A tyrosine on one helix of the target, a DUF4145 domain-containing protein from Lactobacillus, lay at the centre of the binding site, where side chains from two helices of a 92-residue minibinder gathered around it. All structures and binding effects described here were predicted by computation, and none was measured.

Target sequence: MKEFNFDFVKKSHLLEKVNPQISKISNFYQNKQYNEMVFNIRRDVEKLAALLVEQAHLVSDENQGFGLSGKIKTLRQNAVYPATIMRLFDRLRTYGSIAVHSSMNIDEYTAQLALQNYHDLLVFLANYHDGLNAKYADILLKRVQRKKVTA

Starting binder sequence: MRAAELRELLRLLREANITGSAEAFEELYRRGRGVISRRLLENARRAVERYRRASGDPRRRRRALREFRKAAWALYFTIWRLLRRQEEEDEQ

Predicted structure:
Amino acid sequence: MKEFNFDFVKKSHLLEKVNPQISKISNFYQNKQYNEMVFNIRRDVEKLAALLVEQAHLVSDENQGFGLSGKIKTLRQNAVYPATIMRLFDRLRTYGSIAVHSSMNIDEYTAQLALQNYHDLLVFLANYHDGLNAKYADILLKRVQRKKVTA
Amino acid sequence: MRAAELRELLRLLREANITGSAEAFEELYRRGRGVISRRLLENARRAVERYRRASGDPRRRRRALREFRKAAWALYFTIWRLLRRQEEEDEQ
């Protein structure tokens, strides 16, 4: 059963610049090393946020040293991406913070949510920036469609 | 509208939004009539016009760009939903 297909990542010029650690993340998931998986997802997301701020021409002396939270704020305040996408950034940041700053272990359910959010974030960015036609995960596709209908 | 045409509308929108191409937006506007809500298309057209008229005023230009991006996202999701529906129909 194919829940998360990352094959589109190699075809994306945007994502190539970040070199997302898909194999490493997938191995951590398969080995049930969920805290490590989520930490590496956050590392990738931080590199993405930095690249996206730069490509949007939003780098300034004030924000050049900002961490992930500040980069997300910059993208949100300038409407670079819609709120639904910015929420994916926020969730992935939060999962990574839990994995690093607490004694709590990430359970399988939370790991699946993190992986789904990471996958769909990458799908959106690849499709939007590179004109690809990558498919959202079946579960997250239903969630995205439901939110757009009610908005 | 066929899936290929909907994908072309998304390409034009991406080009207009990323590169600031007025030509790409005008083509999107022309080809999207009758498929996309007139109100959404007109809102985006007005935002592009405000952006073009804001030359020489950086604060006004940044504000206009932010408003255009908001309008462009409404268009993007509308076209994307149409494309997903058409692709699902084509698979049957």

That tyrosine was target Y128. From binder helix 1, R14 hydrogen-bonded to its backbone, N17 also hydrogen-bonded to it, and I18 rested against it. From helix 4, W73 and Y76 contacted both Y128 and target F124. On one side of this aromatic cluster, binder R66, R69 and W73 bonded to the target backbone from Q77 to V80. On the other, binder F77, W80 and E87 extended the interface. Each design was made from, and compared with, the best so far, called the reference. All swaps were in the binder.

Design 1 carried R14W and R66K and ranked far lower than the starting binder. Both arginines had donated hydrogen bonds to the target backbone, R14 at Y128 and R66 at Q77. A rigid indole and a shorter lysine may have been unable to reproduce these bonds, but no reliable complex was predicted, and the two effects could not be separated.

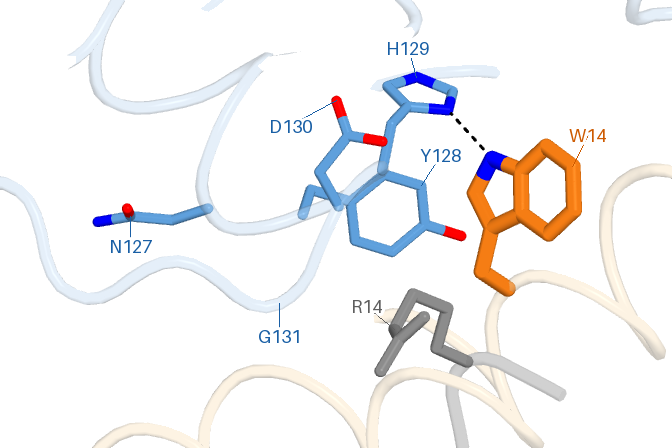
R14W beside target N127, Y128 and H129, with the old side chain in gray, the new one in orange and target residues in blue. The close-ups each come from a single predicted structure, whose polar contacts are dashed; the text follows the consensus of the predictions, so the two can differ.

With R69Y, R84A and E87D, all on helix 4, design 2 was expected to be a much weaker binder. R69 had bonded to the backbone of target N78 while lying across A79 and V80. E87 had engaged target N133 and formed a salt bridge with K135, whereas R84 only grazed the surface. The variant could not be placed with confidence. Losing the guanidinium group at 69 and shortening the acid at 87 were both plausible costs.

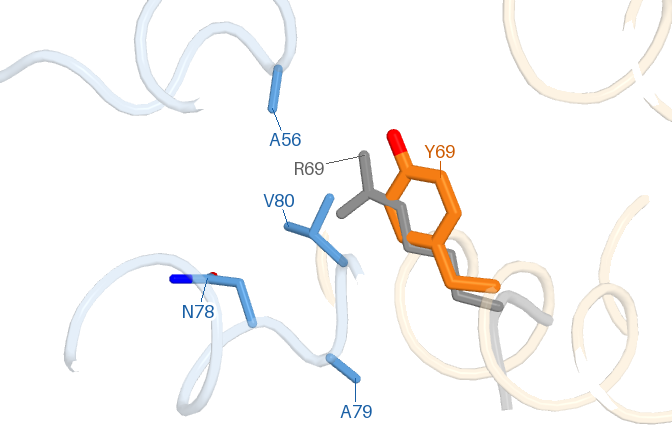
R69Y with target A56, N78, A79 and V80.

Design 3 combined R69V, Y76P and E88Y, and it too ranked far lower, with no dependable binding geometry. Valine could not supply the hydrogen bond of R69. Proline removed the ring that had met target F124 and Y128 and, lacking a backbone NH, probably disturbed helix 4 as well. Binder E88 had made no lasting contact.

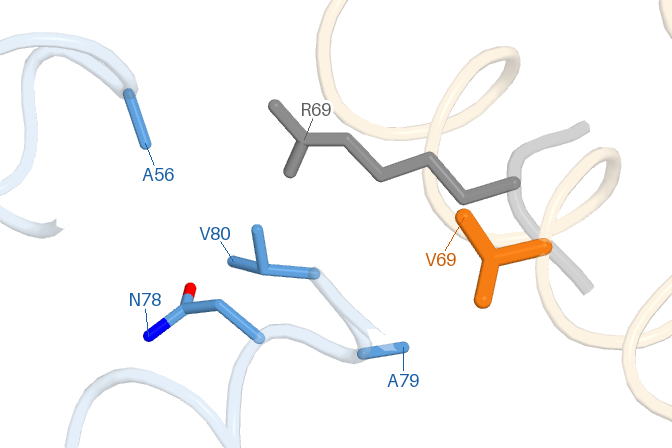
R69V near target A56 and N78 to V80.

The swaps R14L, F77L and R81N placed design 4 far below the reference. Leucine at 14 had no donor for the backbone of target Y128, and leucine at 77 offered less surface than the ring that had touched target P82 and K148. Binder R81 had only brushed K148. Because the bound arrangement was uncertain, it remained unclear which loss mattered.

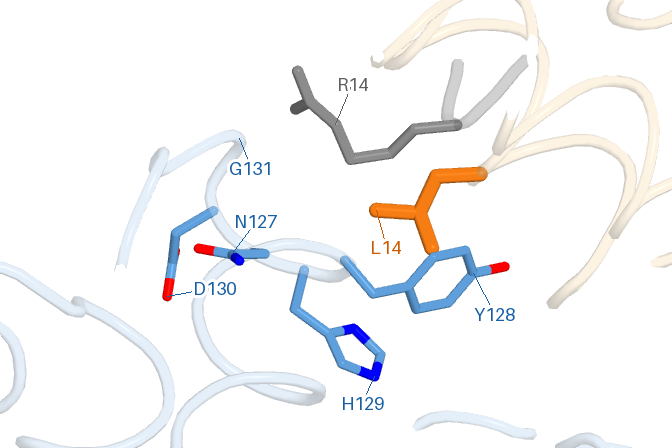
R14L alongside target residues N127 to G131.

Design 5, with N17A and W73F, ranked lower. A17 gave up the hydrogen bond to target Y128 and scarcely reached it. F73 still nestled among target V80, Y81, P82, F124 and Y128, but without an indole NH it could not bond to the backbone of A79 and V80. Binder F77 also slipped off target P82. The smaller ring thus fitted the site, and the cost could have come from either swap.

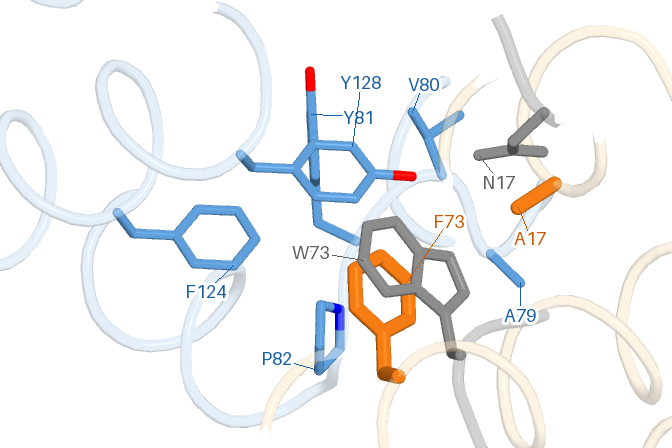
W73F and N17A with target A79 to P82, F124 and Y128.

R14V, R69I and W80F gave design 6 a much weaker predicted interaction and no well-defined complex. Two arginines that had bonded to the target backbone, at Y128 and N78, became branched hydrocarbons. Binder position 80, which had rested on target Y136, L141 and V144, received a smaller ring. The decline could not be assigned to any one swap.

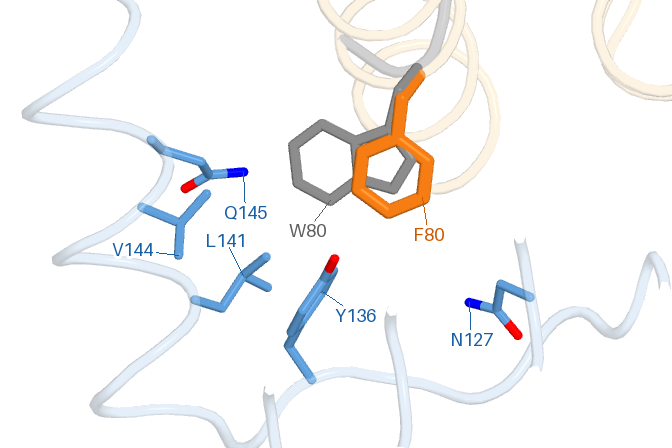
W80F, overlaid on the earlier design's pose, with target Y136, L141 and V144.

Design 7 paired W73Y with L83S and ranked far lower. Tyrosine kept an aromatic ring, but its hydroxyl sits differently from the indole NH and may have suited neither the backbone of target A79 and V80 nor the hydrophobic surroundings. Binder L83 had no regular target contact, although serine there could have loosened helix 4. No trustworthy placement emerged to test either idea.

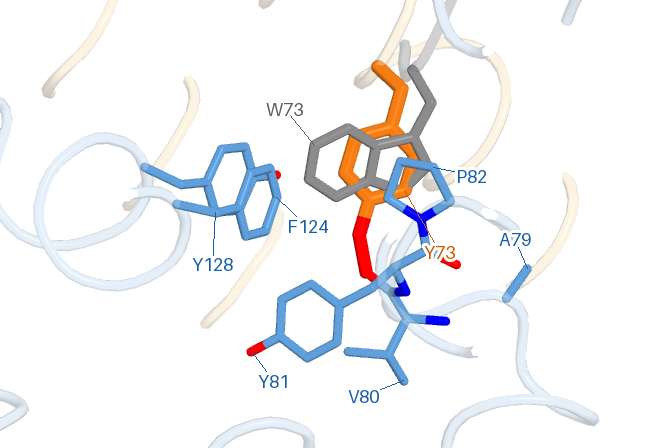
W73Y among target V80, Y81, P82, F124 and Y128.

For design 8, bearing R66H, F77H and E87I, the prediction was a weaker binder. Histidine is shorter than the arginine that had reached target Q77, and more polar than the phenylalanine that had met target P82 and K148. Isoleucine could not pair with the charge of target K135. These were only candidate explanations, since the binder's position was unresolved.

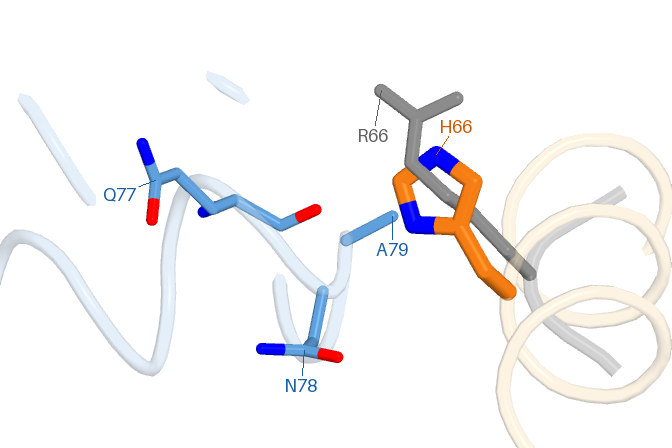
R66H next to target Q77, N78 and A79.

Design 9 carried R14V, N17S and L83N and ranked far higher, becoming the reference with all three swaps retained. V14 lay against target Y128 without the arginine's backbone bond or its contact with H129. S17 only grazed Y128, and N83, like the leucine before it, made no consistent contact. Binder W73 also lost its bonds to target A79 and V80 and its packing against V80. These losses did not explain the gain. Smaller side chains may have let helix 1 settle better against the tyrosine, but no swap was tested alone.

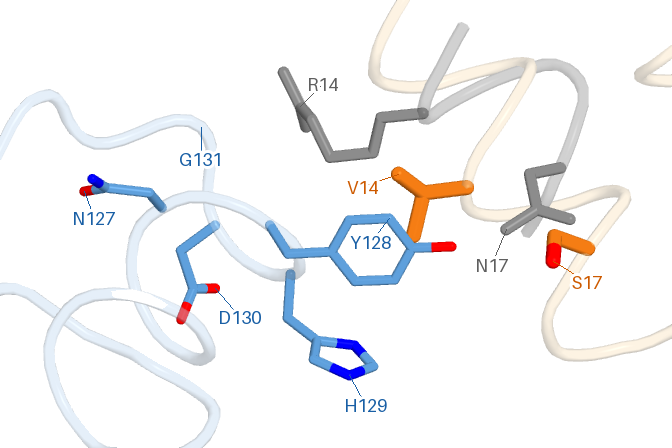
R14V and N17S facing target N127 to G131, including Y128.

Adding S17F, R69S and R84H in design 10 gave a far lower rank than the new reference, and the predicted complex became unreliable. Serine was probably too short to replace R69 along target N78, A79 and V80, while phenylalanine at 17 may have crowded target Y128. Binder R84 had been only marginally in touch with target N133.

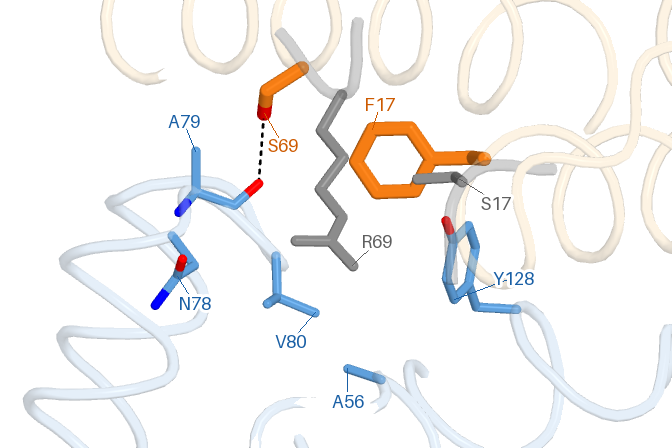
R69S and S17F with target A56, N78 to V80 and Y128.

Design 11, with R7Q and W80R, was expected to be a stronger binder, and both swaps were carried forward. In the design 9 reference, W80 no longer held any steady contact. R80 lay against target N127 and hydrogen-bonded to N133 and the backbone of L132. A long, flexible donor appeared well suited to this loop. Binder position 7 stayed out of the interface before and after, making R80 the likelier contributor, although it was not isolated.

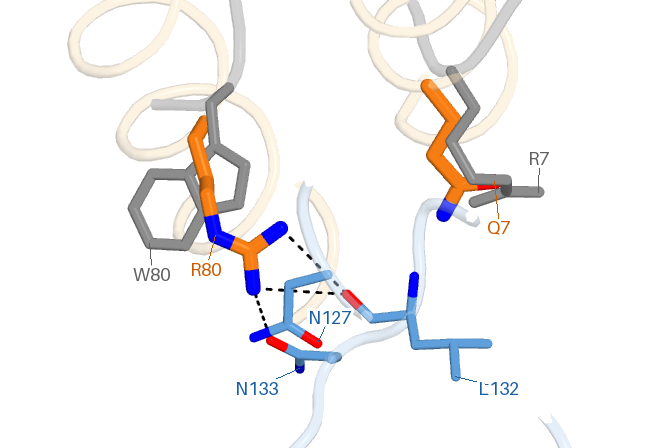
W80R and R7Q, shown with target N127, L132 and N133.

R38P, Q86E and E87L left design 12 ranked far below the reference, now design 11. The contacts did little to explain this: position 87 lost a glancing touch on target N133, binder F77 regained target P82, and positions 38 and 86 remained unengaged. An effect of proline on helix 3, or of altered charge near the end of helix 4, was possible.

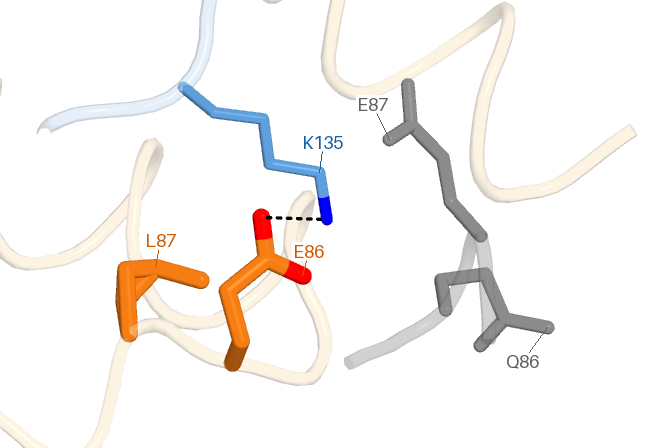
E87L and Q86E near target K135, with the earlier binder overlaid on the variant's pose.

Design 13 introduced L10A and E89R and ranked about level with the reference, so neither swap was kept. Neither position, on helices 1 and 4 respectively, engaged the target before or after. Binder R80 exchanged its packing against target N127 for a bond to that residue's backbone, with no evident net effect.

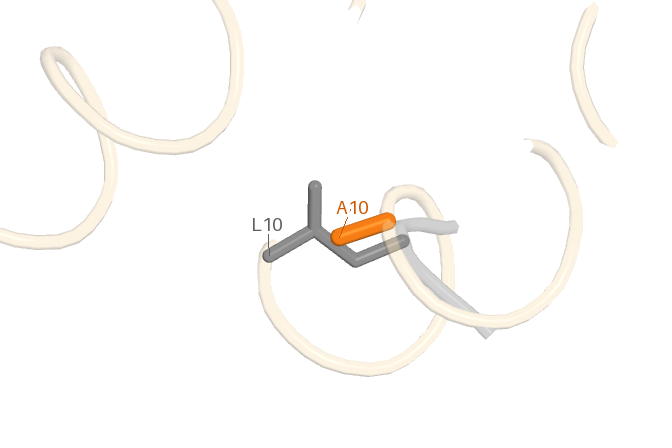
L10A, with no target residue near enough to be drawn.

With R69K and R80K, design 14 was predicted to bind much more weakly and had no clear docking geometry. Both swaps preserved positive charge, so charge alone was evidently insufficient at one or both sites. Arginine's longer reach and flat, multi-donor guanidinium group probably mattered for the bonds to target N78, to L132 and N133, or to all of them.

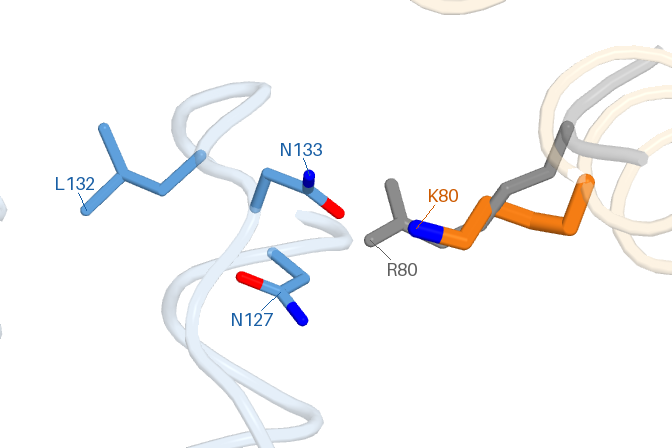
R80K beside target N127, L132 and N133.

Design 15 contained A22P and L28F in helix 2 and L40D in helix 3, and it ranked lower. None of these positions held a target contact, yet the interface shifted. Binder R80 lost its hold on target N127 and L132, W73 left target F124 and regained a bond to A79, and binder F77 picked up P82 and F124. Changes within the binder's own fold may have been transmitted to helix 4.

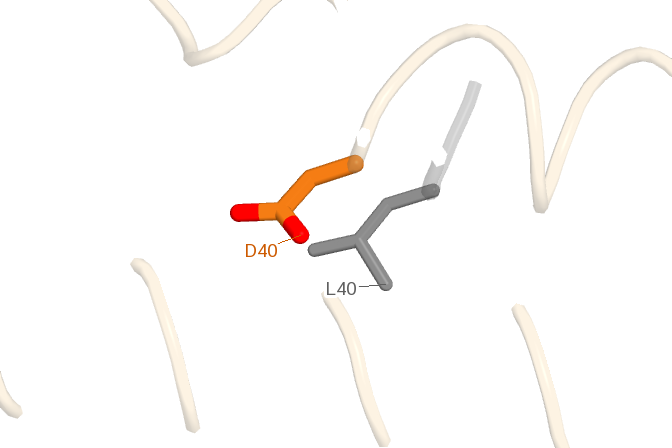
L40D, with no target residue within drawing distance.

V14M and R69I made design 16 a much weaker binder in the prediction, with its placement uncertain. Isoleucine could not donate the bond that R69 had made to target N78, consistent with the earlier replacements there. Methionine might also have fitted less well against target Y128 than the compact valine.

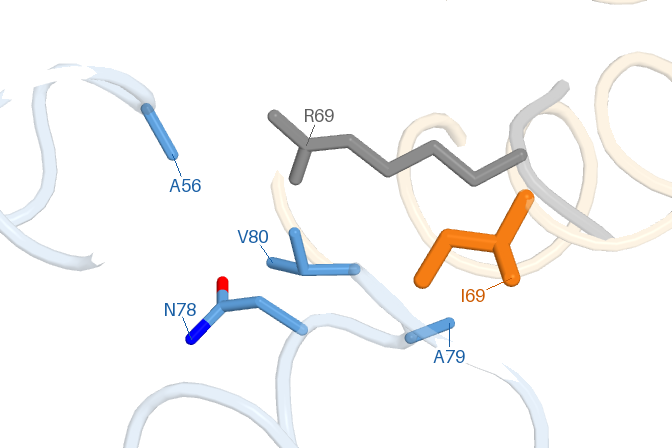
R69I, overlaid on the earlier design's pose, with target A56, N78, A79 and V80.

Design 17 combined R38P, N43A and S55E, and its rank was essentially unchanged, leaving the reference in place. The first two swaps lay in helix 3 and the third in a loop, all without persistent target contacts. Tolerance of R38P here suggested that the decline in design 12 owed more to Q86E, E87L or that particular combination than to the proline alone.

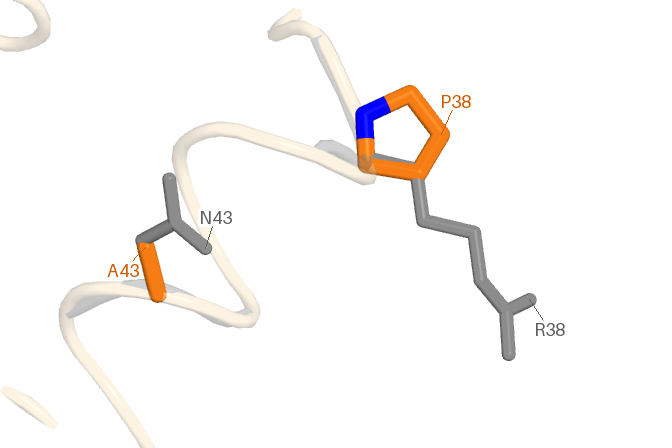
R38P and N43A, with no target residue close enough to appear.

The best overall was design 11, which ranked far higher than the starting binder and had a confidently predicted interface. It carried R7Q, R14V, N17S, W80R and L83N.

Final binder sequence: MRAAELQELLRLLVEASITGSAEAFEELYRRGRGVISRRLLENARRAVERYRRASGDPRRRRRALREFRKAAWALYFTIRRLNRRQEEEDEQ

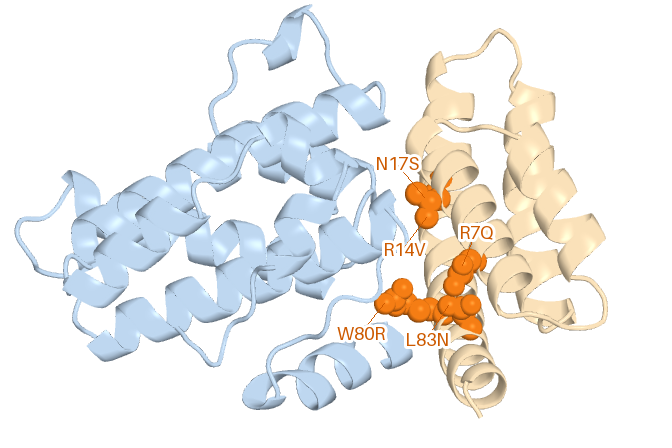
The whole final complex, with the target in pale blue, the binder in pale orange and side chains that differ from the start as orange spheres.

Taken together, the predictions favored a hydrophobic cover over target Y128, flanked by arginines that bonded to the target backbone. On helix 1, they favored compact V14, accompanied by a small S17, and aliphatic I18 against target Q55, A56, Y128 and H129. On helix 4, they favored aromatic rings: W73 against target Y81, P82, F124 and Y128, Y76 against Y128, and F77 against target K148. Binder R66 and R69 held the backbone of target Q77 and N78 on one flank, while R80 engaged target N127, L132 and N133 on the other.

The most consistently disfavored change was the loss of binder R69. Every design lacking it ranked far lower, even with lysine in its place, although each carried other swaps. With the same caveat, the predictions disfavored larger hydrophobic residues at binder positions 14 and 17, substitutes for W73 or F77, proline at 76 and lysine at 80. Positions away from the target tolerated some swaps but not others, so the predictions also appeared to favor preserving the fold that presented the two binding helices.